# A nanobody against a DUF559 domain-containing protein

The nanobody covers a patch of this DUF559 domain-containing protein where loops, helices and a short stretch of strand meet, offering exposed backbone alongside nonpolar and acidic side chains.

Target sequence: MRDDPFKQNTPHQLLVKSWIENAGIGTILEEDFGKYVVDIYIPDLLLGIEIDGPYHLKKRDRLRDGYLKESFGIDIWRISDKDIKVSYRGELIDRIMARVKEME

Starting nanobody: QVQLQESGGGLVQAGGSLRLSCAASEHVPIILLAGWFRQAPGKEREFVAAIIVYDGSTYYADSVKGRFTISRDNAKRTQYLQMSSLKPEDTAVYYCAASKRLSGPESLRNADYWGQGTQVTVSS

Modelled complex:
């Protein structure tokens, strides 16, 4: 099941989204790509950002990432839930801006 | 295609104020540099103001410094031009512009996105 009718956007998803949007980068939460739903999708960068919680199953990452890359051309960056704090914002935005320049 | 749409233009008496707004038509563009240009009849399009989205730094043409203020609500993806102490020479079509590149305010002359323009007319 791609969707869970009781799933909600997490506080960390909303926080990361706000950081990215305040830097001028448009995002979509919970974008549906067939077999998978991507936490935060950035269309102009063909980039998904996944926020991995404590129960994250790493074995599925290769299949998920391969499908998204092969079928949609999307790269996935993963952020551990525990790393999402104010001091991380600058690092994330620097990485995103580097991707922006790379795709020019 | 991302399209910018201006609003808030109109007729105003000298000394008056207007606030222009500009929003993108598509919901998720990258916009790193945003600004305004204007063009009076028979004149070239001239730079008015710019804002760097991520840090809020602003730049103004000398002709509008102290009278115009650019700002942006990043959550709404909307940029504004607050115009005060308007003069007849401010009469022009005002265009919003946006770029997905950080090349400095001069690069807005070749912005990736442009609005259709809104007329501002300042009467004596």
């Amino acid at each position: 099941m791609r969707d869970d009718p009781f799933k909600q956007n997490t506080p960390h998803q909303l926080l990361v989204k706000s950081w990215i949007e305040n830097a001028g980068i448009g995002t979509i939460l919970e974008e549906d790509f067939g077999k998978y739903v991507v936490d935060i999708y950035i269309p102009d960068l063909l980039l998904g950002i996944e926020i991995d919680g404590p129960y994250h199953l790493k074995k599925r990452d290769r299949l998920r990432d391969g499908y998204l890359k092969e079928s949609f051309g999307i790269d996935i960056w993963r952020i551990s839930d525990k790393d999402i704090k104010v001091s991380y914002r600058g690092e994330l935005i620097d990485r995103i801006m580097a991707r922006v320049k790379e795709m020019e | 295609q991302v399209q910018l749409q201006e609003s808030g233009g109109g007729l105003v008496q000298a000394g008056g104020s207007l606030r222009l707004s500009c929003a993108a038509s598509e919901h998720v563009p990258i916009i790193l540099l945003a600004g305004w240009f204007r063009q009076a009849p028979g004149k070239e399009r001239e730079f008015v103001a710019a804002i760097i989205v991520y840090d809020g730094s602003t730049y103004y043409a000398d002709s509008v410094k102290g009278r115009f203020t650019i700002s942006r609500d990043n959550a709404k993806r909307t940029q504004y031009l607050q115009m005060s102490s308007l003069k007849p020479e401010d009469t022009a079509v005002y265009y919003c512009a946006a770029s997905k590149r950080l090349s400095g305010p001069e690069s807005l002359r070749n912005a990736d996105y442009w609005g259709q323009g809104t007329q501002v007319t300042v009467s004596s």

Every structure and change in binding described here is computed, and none is measured. Residues are numbered sequentially along each chain, not by an antibody scheme. Each mutant is compared with the parent sequence, meaning the best design up to that point.

## The CDR loops and the target's backbone

Problem: Does binding to the target get worse or better with the I31T mutant?

Solution: Worse, the prediction says. The binder's Ile31, in CDR1, makes a backbone-to-backbone hydrogen bond with target Gly24. Threonine retains those backbone atoms, yet the mutant cannot be placed reliably, so the larger nonpolar side chain may help shape the loop.

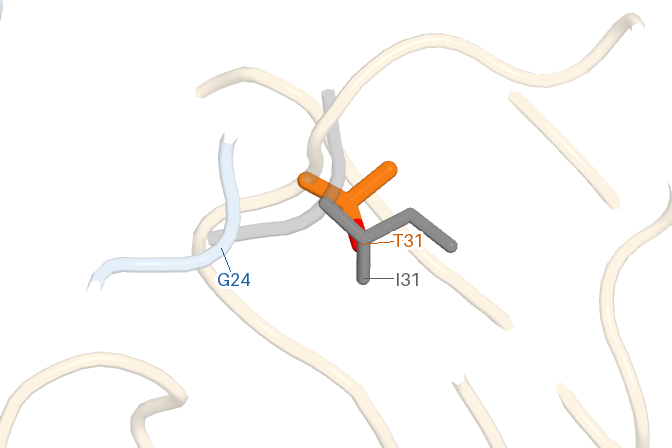
I31T overlaid on the parent's pose near Gly24, with the old side chain gray, the new one orange and target residues blue. Here and below, any dashes link polar atoms that lie close in one sampled model; the text goes by what most predictions agree on, which may be fewer bonds.

Problem: Evaluate the effect of K100E on affinity for the target.

Solution: Predicted affinity decreases. The binder's Lys100, in CDR3, only grazes target Val100 and Glu104, and with glutamate the binding position becomes uncertain. Repulsion from nearby acidic groups is possible, but such slight contacts establish no cause.

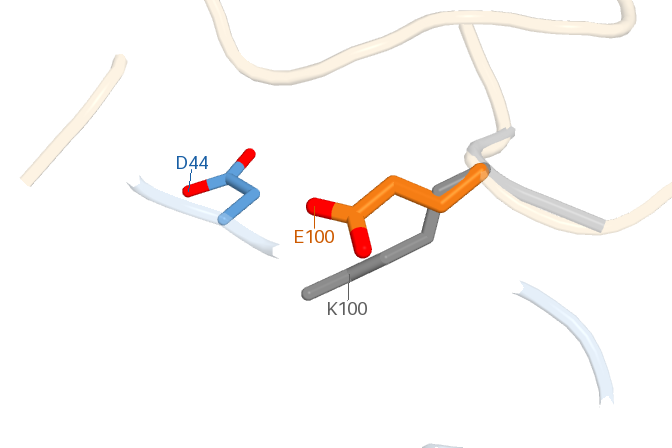
K100E overlaid on the parent's pose, with target Asp44.

Problem: Predict the consequence of Y54N for target engagement.

Solution: Probably weaker engagement. The binder's Tyr54, in CDR2, brushes target Ala23, while the asparagine mutant has no dependable pose. The aromatic ring may contribute more than its light contact suggests.

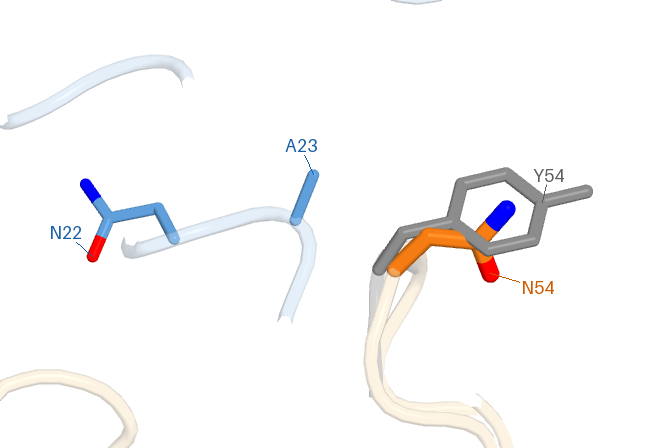
Y54N overlaid on the parent's pose, with target Asn22 and Ala23.

Problem: Does the V28N mutant show enhanced affinity over the parent sequence?

Solution: No, predicted affinity is diminished. The binder's Val28, in CDR1, rests against target Gly26 and Thr27. Asparagine leaves the complex poorly defined, perhaps because its amide gives up water without finding a hydrogen-bond partner.

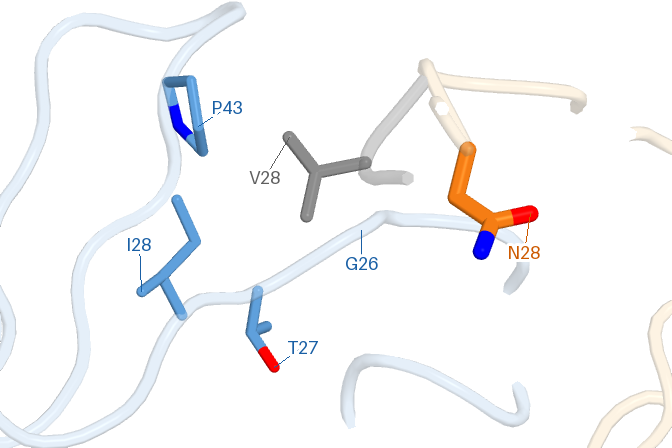
V28N beside target Gly26, Thr27, Ile28 and Pro43.

Problem: Is binding worse or better with L32N?

Solution: Worse, most likely. The binder's Leu32, in CDR1, lies against Met97 on a target helix, and no trustworthy pose emerges with asparagine. A polar amide is presumably a poor partner for methionine's nonpolar side chain.

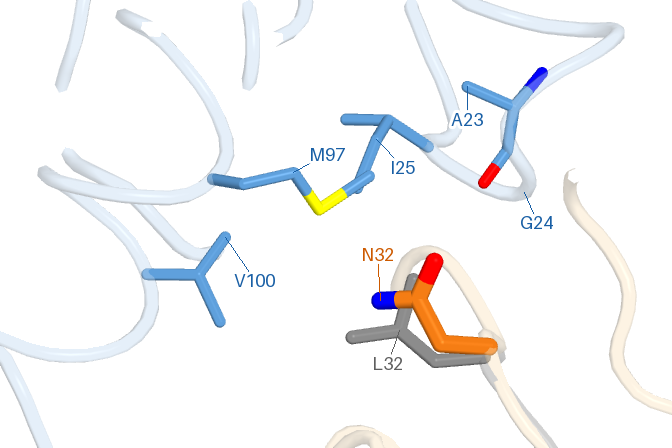
L32N overlaid on the parent's pose near target Ile25, Met97 and Val100.

Problem: Evaluate the effect of V28R on affinity.

Solution: Computed affinity decreases. A long, charged arginine replaces the binder's compact valine beside target Gly26 and Thr27, and the docking becomes unreliable. Like the asparagine result, this suggests a site that prefers nonpolar contact.

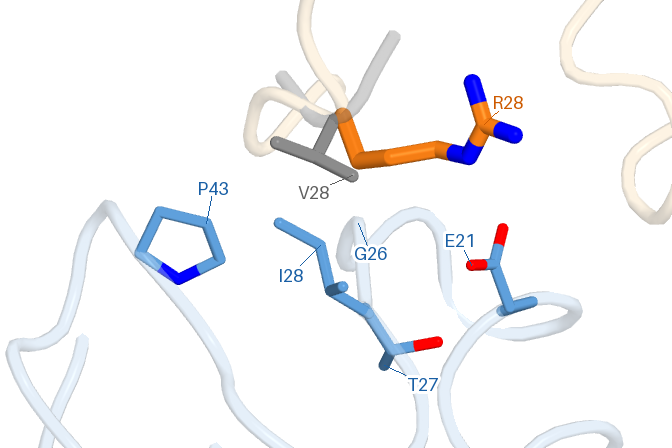
V28R with target Glu21, Gly26, Thr27, Ile28 and Pro43.

Problem: Predict what L32A does to target engagement.

Solution: Engagement probably weakens. Alanine keeps binder position 32 nonpolar but lacks the reach that brings leucine to target Met97, and the pose is left in doubt. Together with L32N, this implies that the site needs both bulk and hydrophobicity.

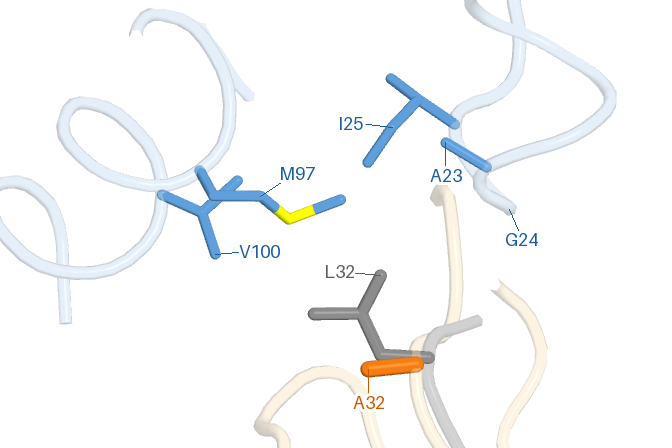
L32A overlaid on the parent's pose near target Ile25, Met97 and Val100.

Problem: Does I30P enhance affinity over the parent sequence?

Solution: No, it is expected to diminish it. The binder's Ile30 nestles against target Ile25, Asp44 and Leu45, and its backbone hydrogen-bonds to Asp44. The proline mutant yields no convincing complex. Proline has no backbone NH, restricts the loop and offers less reach, any of which could matter.

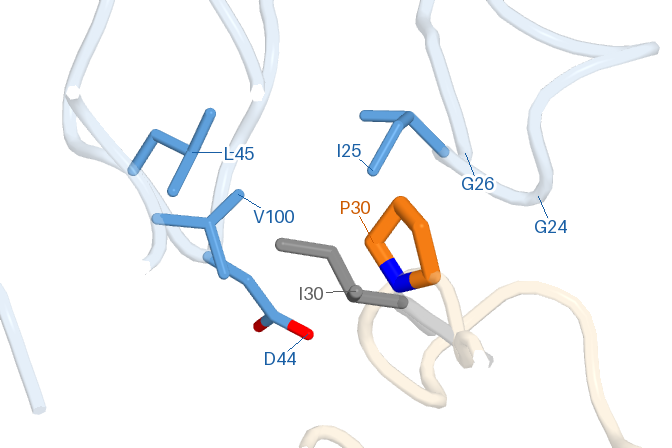
I30P overlaid on the parent's pose near target Ile25, Asp44 and Leu45.

## CDR3 and the near end of CDR1

Problem: Does binding get worse or better with R101N?

Solution: Worse, according to the prediction. The binder's Arg101, in CDR3, makes only glancing contact with target Glu104, and the asparagine mutant has no settled placement. Lost electrostatic attraction is plausible, although the parent shows no salt bridge here.

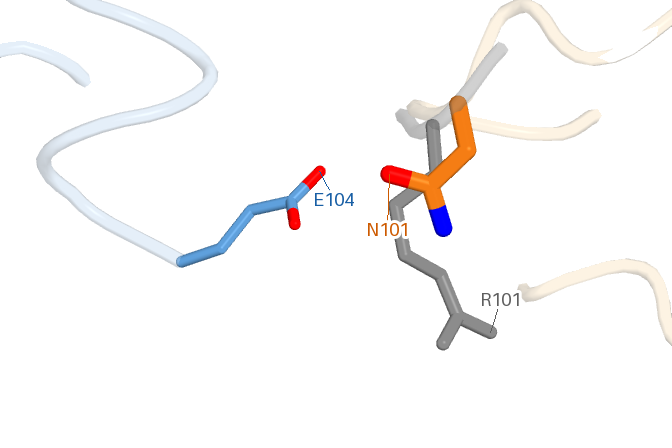
R101N with target Glu104.

Problem: Evaluate the effect of V28S on affinity.

Solution: Modelled affinity decreases. Serine trims the binder side chain that meets target Gly26 and Thr27, and the pose is again uncertain. Polar replacements of three different sizes all fare worse, which points to valine's nonpolar character or its branched shape.

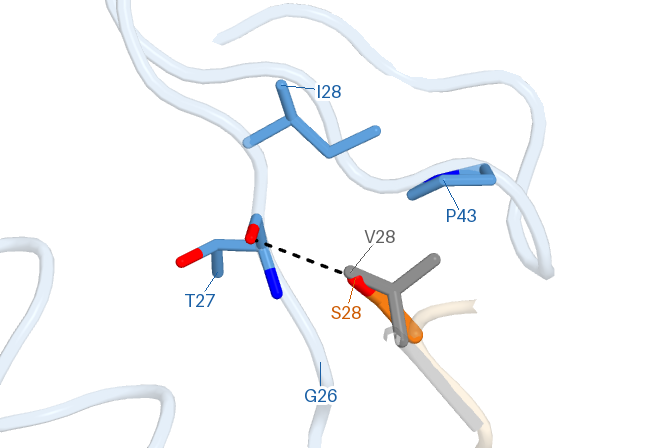
V28S beside target Gly26, Thr27, Ile28 and Pro43.

Problem: Predict the consequence of K100H for engagement.

Solution: Probably weaker engagement. Histidine replaces the binder lysine that skims target Val100 and Glu104, and no reliable complex results. Histidine is mostly neutral, so acid repulsion cannot account for both this mutant and K100E. The contacts leave the reason open.

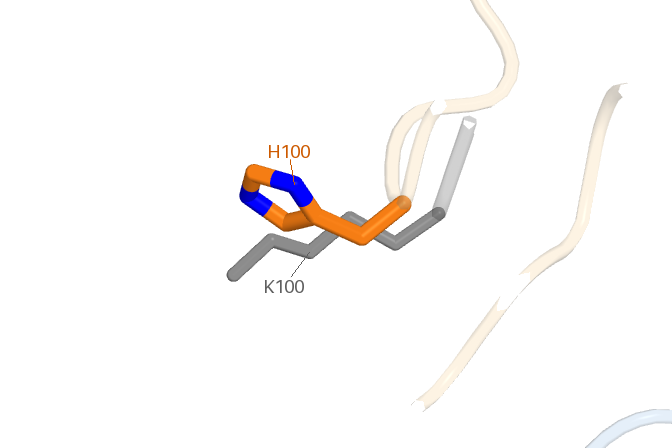
K100H, with no target residue close enough to draw.

Problem: Does the P29R mutant show enhanced affinity over the parent sequence?

Solution: Yes, predicted affinity is enhanced. The binder's Pro29 makes a backbone-to-backbone hydrogen bond with target Gly26. Arginine preserves it and adds contact with target Pro43, although binder Arg77 loses its salt bridge to target Glu21. The longer reach, or a freer backbone, may outweigh that loss. P29R enters the parent sequence.

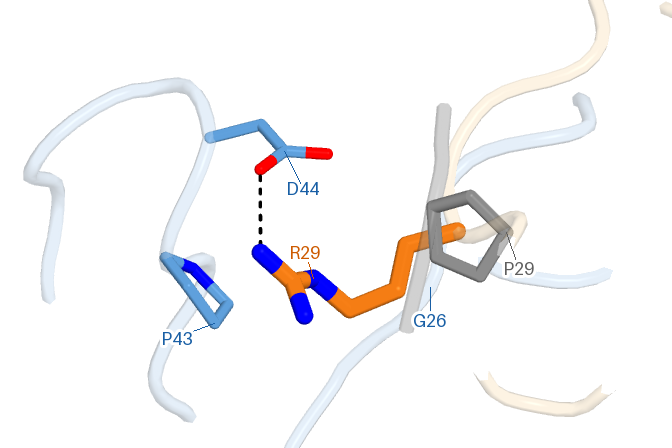
P29R with target Gly26, Pro43 and Asp44.

Problem: Is binding worse or better with R29F?

Solution: Worse, most likely. Phenylalanine keeps the hydrogen bond to target Gly26 and the contact with Pro43, and also presses against Gly26 and target Ile28. However, binder Tyr54 loses its contact with target Ala23. The ring may shift the binder, and it removes a positive charge near target Asp44. Extra contact at one position does not guarantee a better interface.

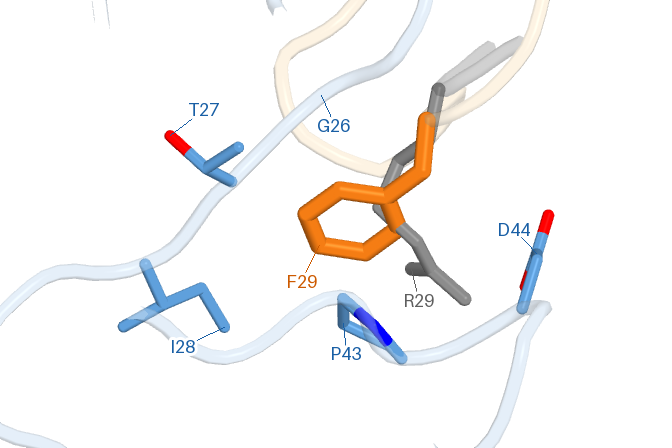
R29F with target Gly26, Ile28, Pro43 and Asp44.

Problem: Evaluate the effect of L102F on affinity.

Solution: Predicted affinity decreases. The binder's Leu102, in CDR3, just reaches target Glu104, whereas phenylalanine makes no lasting contact with the target. So small a difference does not explain the decline.

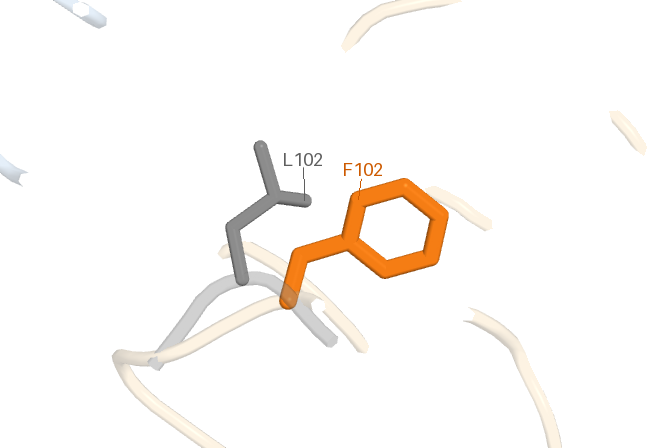
L102F, with no target residue close enough to draw.

## CDR2 and the residues around the contact patch

Problem: Predict the consequence of Y54N now that the parent sequence carries Arg29.

Solution: Probably much weaker engagement. In this parent, binder Tyr54 lies against both Ala23 and Met97 of the target. With asparagine, no credible pose is found. The ring apparently covers nonpolar surface that a short amide cannot.

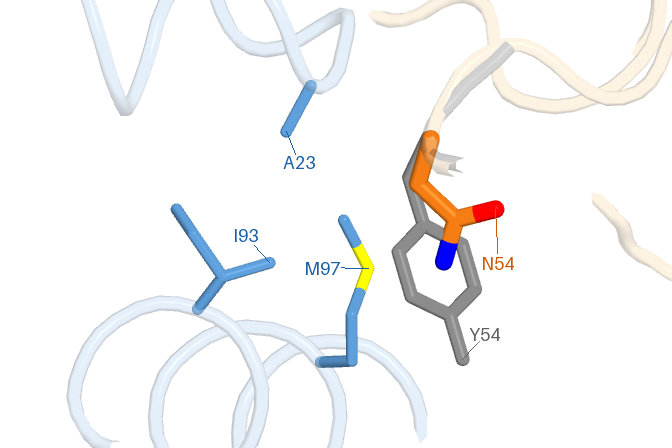
Y54N overlaid on the parent's pose, with target Ala23, Ile93 and Met97.

Problem: Does A34V enhance affinity over the parent sequence?

Solution: Yes, predicted affinity is greatly enhanced. Neither alanine nor valine at binder position 34 makes steady contact with the target, but the rest of CDR1 adjusts. Binder Val28 gains contacts with target Ile28 and Pro43, binder Ile30 regains the backbone hydrogen bond to Asp44 seen in the starting design, and binder Arg29 leaves Pro43. Valine may support the loop from within the nanobody. A34V is carried forward.

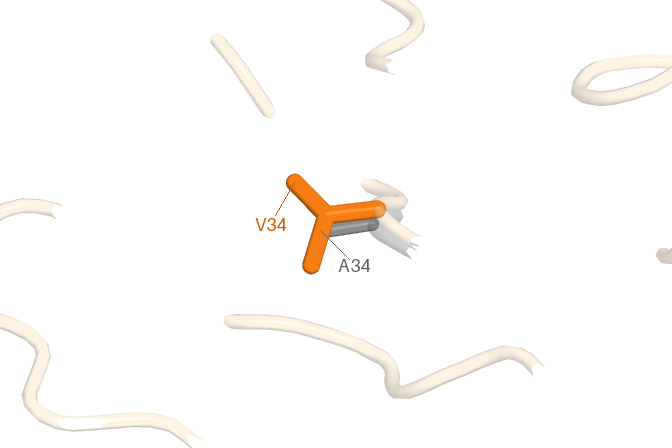
A34V, with no target residue close enough to draw.

Problem: Does binding get worse or better with S103R?

Solution: Most likely neither. The binder's Ser103, in CDR3, has no persistent target contact, and arginine finds none either. An added charge without a partner seems to do little, and the parent keeps serine.

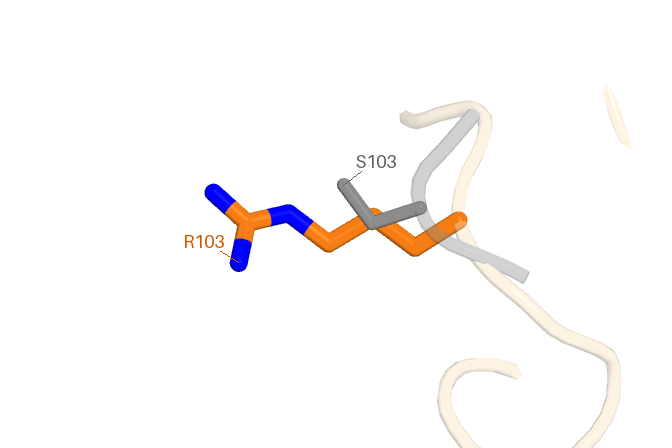
S103R, with no target residue close enough to draw.

Problem: Evaluate the effect of K100A on affinity.

Solution: Predicted affinity increases. In this parent, binder Lys100 has no steady target contact, and neither does alanine, but binder Arg29 comes to lie against target Asp44. A small side chain may give CDR1 room that lysine, glutamate and histidine do not, though the last two come from a different parent. K100A is kept.

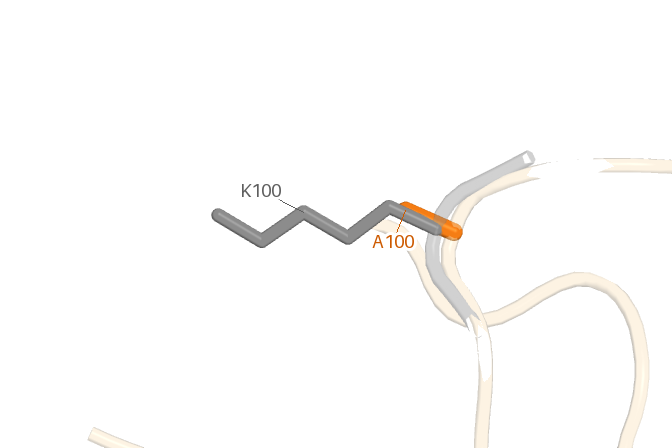
K100A, with no target residue close enough to draw.

Problem: Predict the consequence of Y54T for engagement.

Solution: Probably far weaker engagement. Binder Tyr54 still spans target Ala23 and Met97, and the threonine mutant cannot be positioned with any certainty. Threonine offers a hydroxyl but no ring, so, as with asparagine, the likely loss is tyrosine's broad aromatic surface.

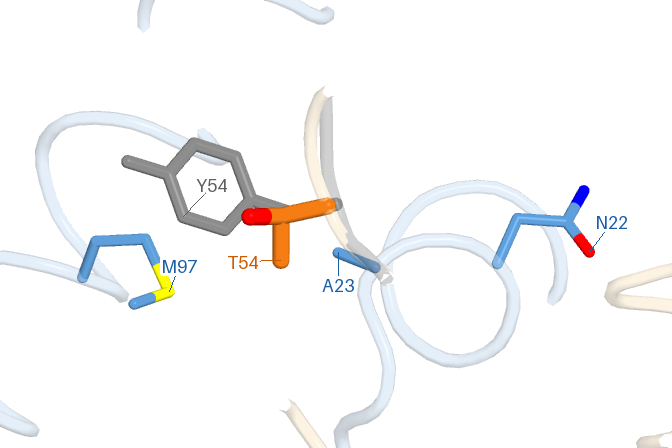
Y54T overlaid on the parent's pose, with target Asn22, Ala23 and Met97.

## The whole interface

The best design carries P29R, A34V and K100A. It is predicted to bind far better than the starting nanobody, with a confidently modelled interface in which binder Arg29 forms a salt bridge with target Asp44.

Final nanobody: QVQLQESGGGLVQAGGSLRLSCAASEHVRIILLVGWFRQAPGKEREFVAAIIVYDGSTYYADSVKGRFTISRDNAKRTQYLQMSSLKPEDTAVYYCAASARLSGPESLRNADYWGQGTQVTVSS

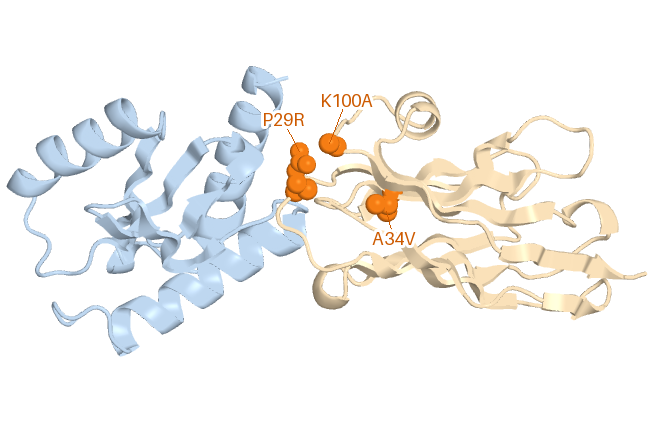
The final complex, with the target pale blue, the binder pale orange and side chains that differ from the start as orange spheres.

The predictions favor a binder whose CDR1 runs along the target's exposed loop, with backbone hydrogen bonds from binder Arg29 to Gly26 and from binder Ile31 to Gly24. Nonpolar side chains surround this pairing: binder Val28 meets target Ile28 and Pro43, Ile30 meets target Ile25 and Leu45 while hydrogen-bonding to Asp44, and Leu32 meets target Met97. Position 29 does best with a long, positive side chain that can reach Asp44.

In CDR2, the predictions favor keeping aromatic Tyr54 over target Ala23 and Met97. Binder Val53 against target Gly24 and framework Asn74 against target Asn22 complete the site, though neither is varied here. Away from direct contact, valine at binder position 34 and alanine at 100 are favored, probably for how they let CDR1 sit.

The predictions argue against polar replacements at binder positions 28, 31, 32 and 54, alanine at 32, proline at 30 and phenylalanine at 29. In CDR3, they disfavor glutamate or histidine at 100, asparagine at 101 and phenylalanine at 102, even though that loop has little contact with the target.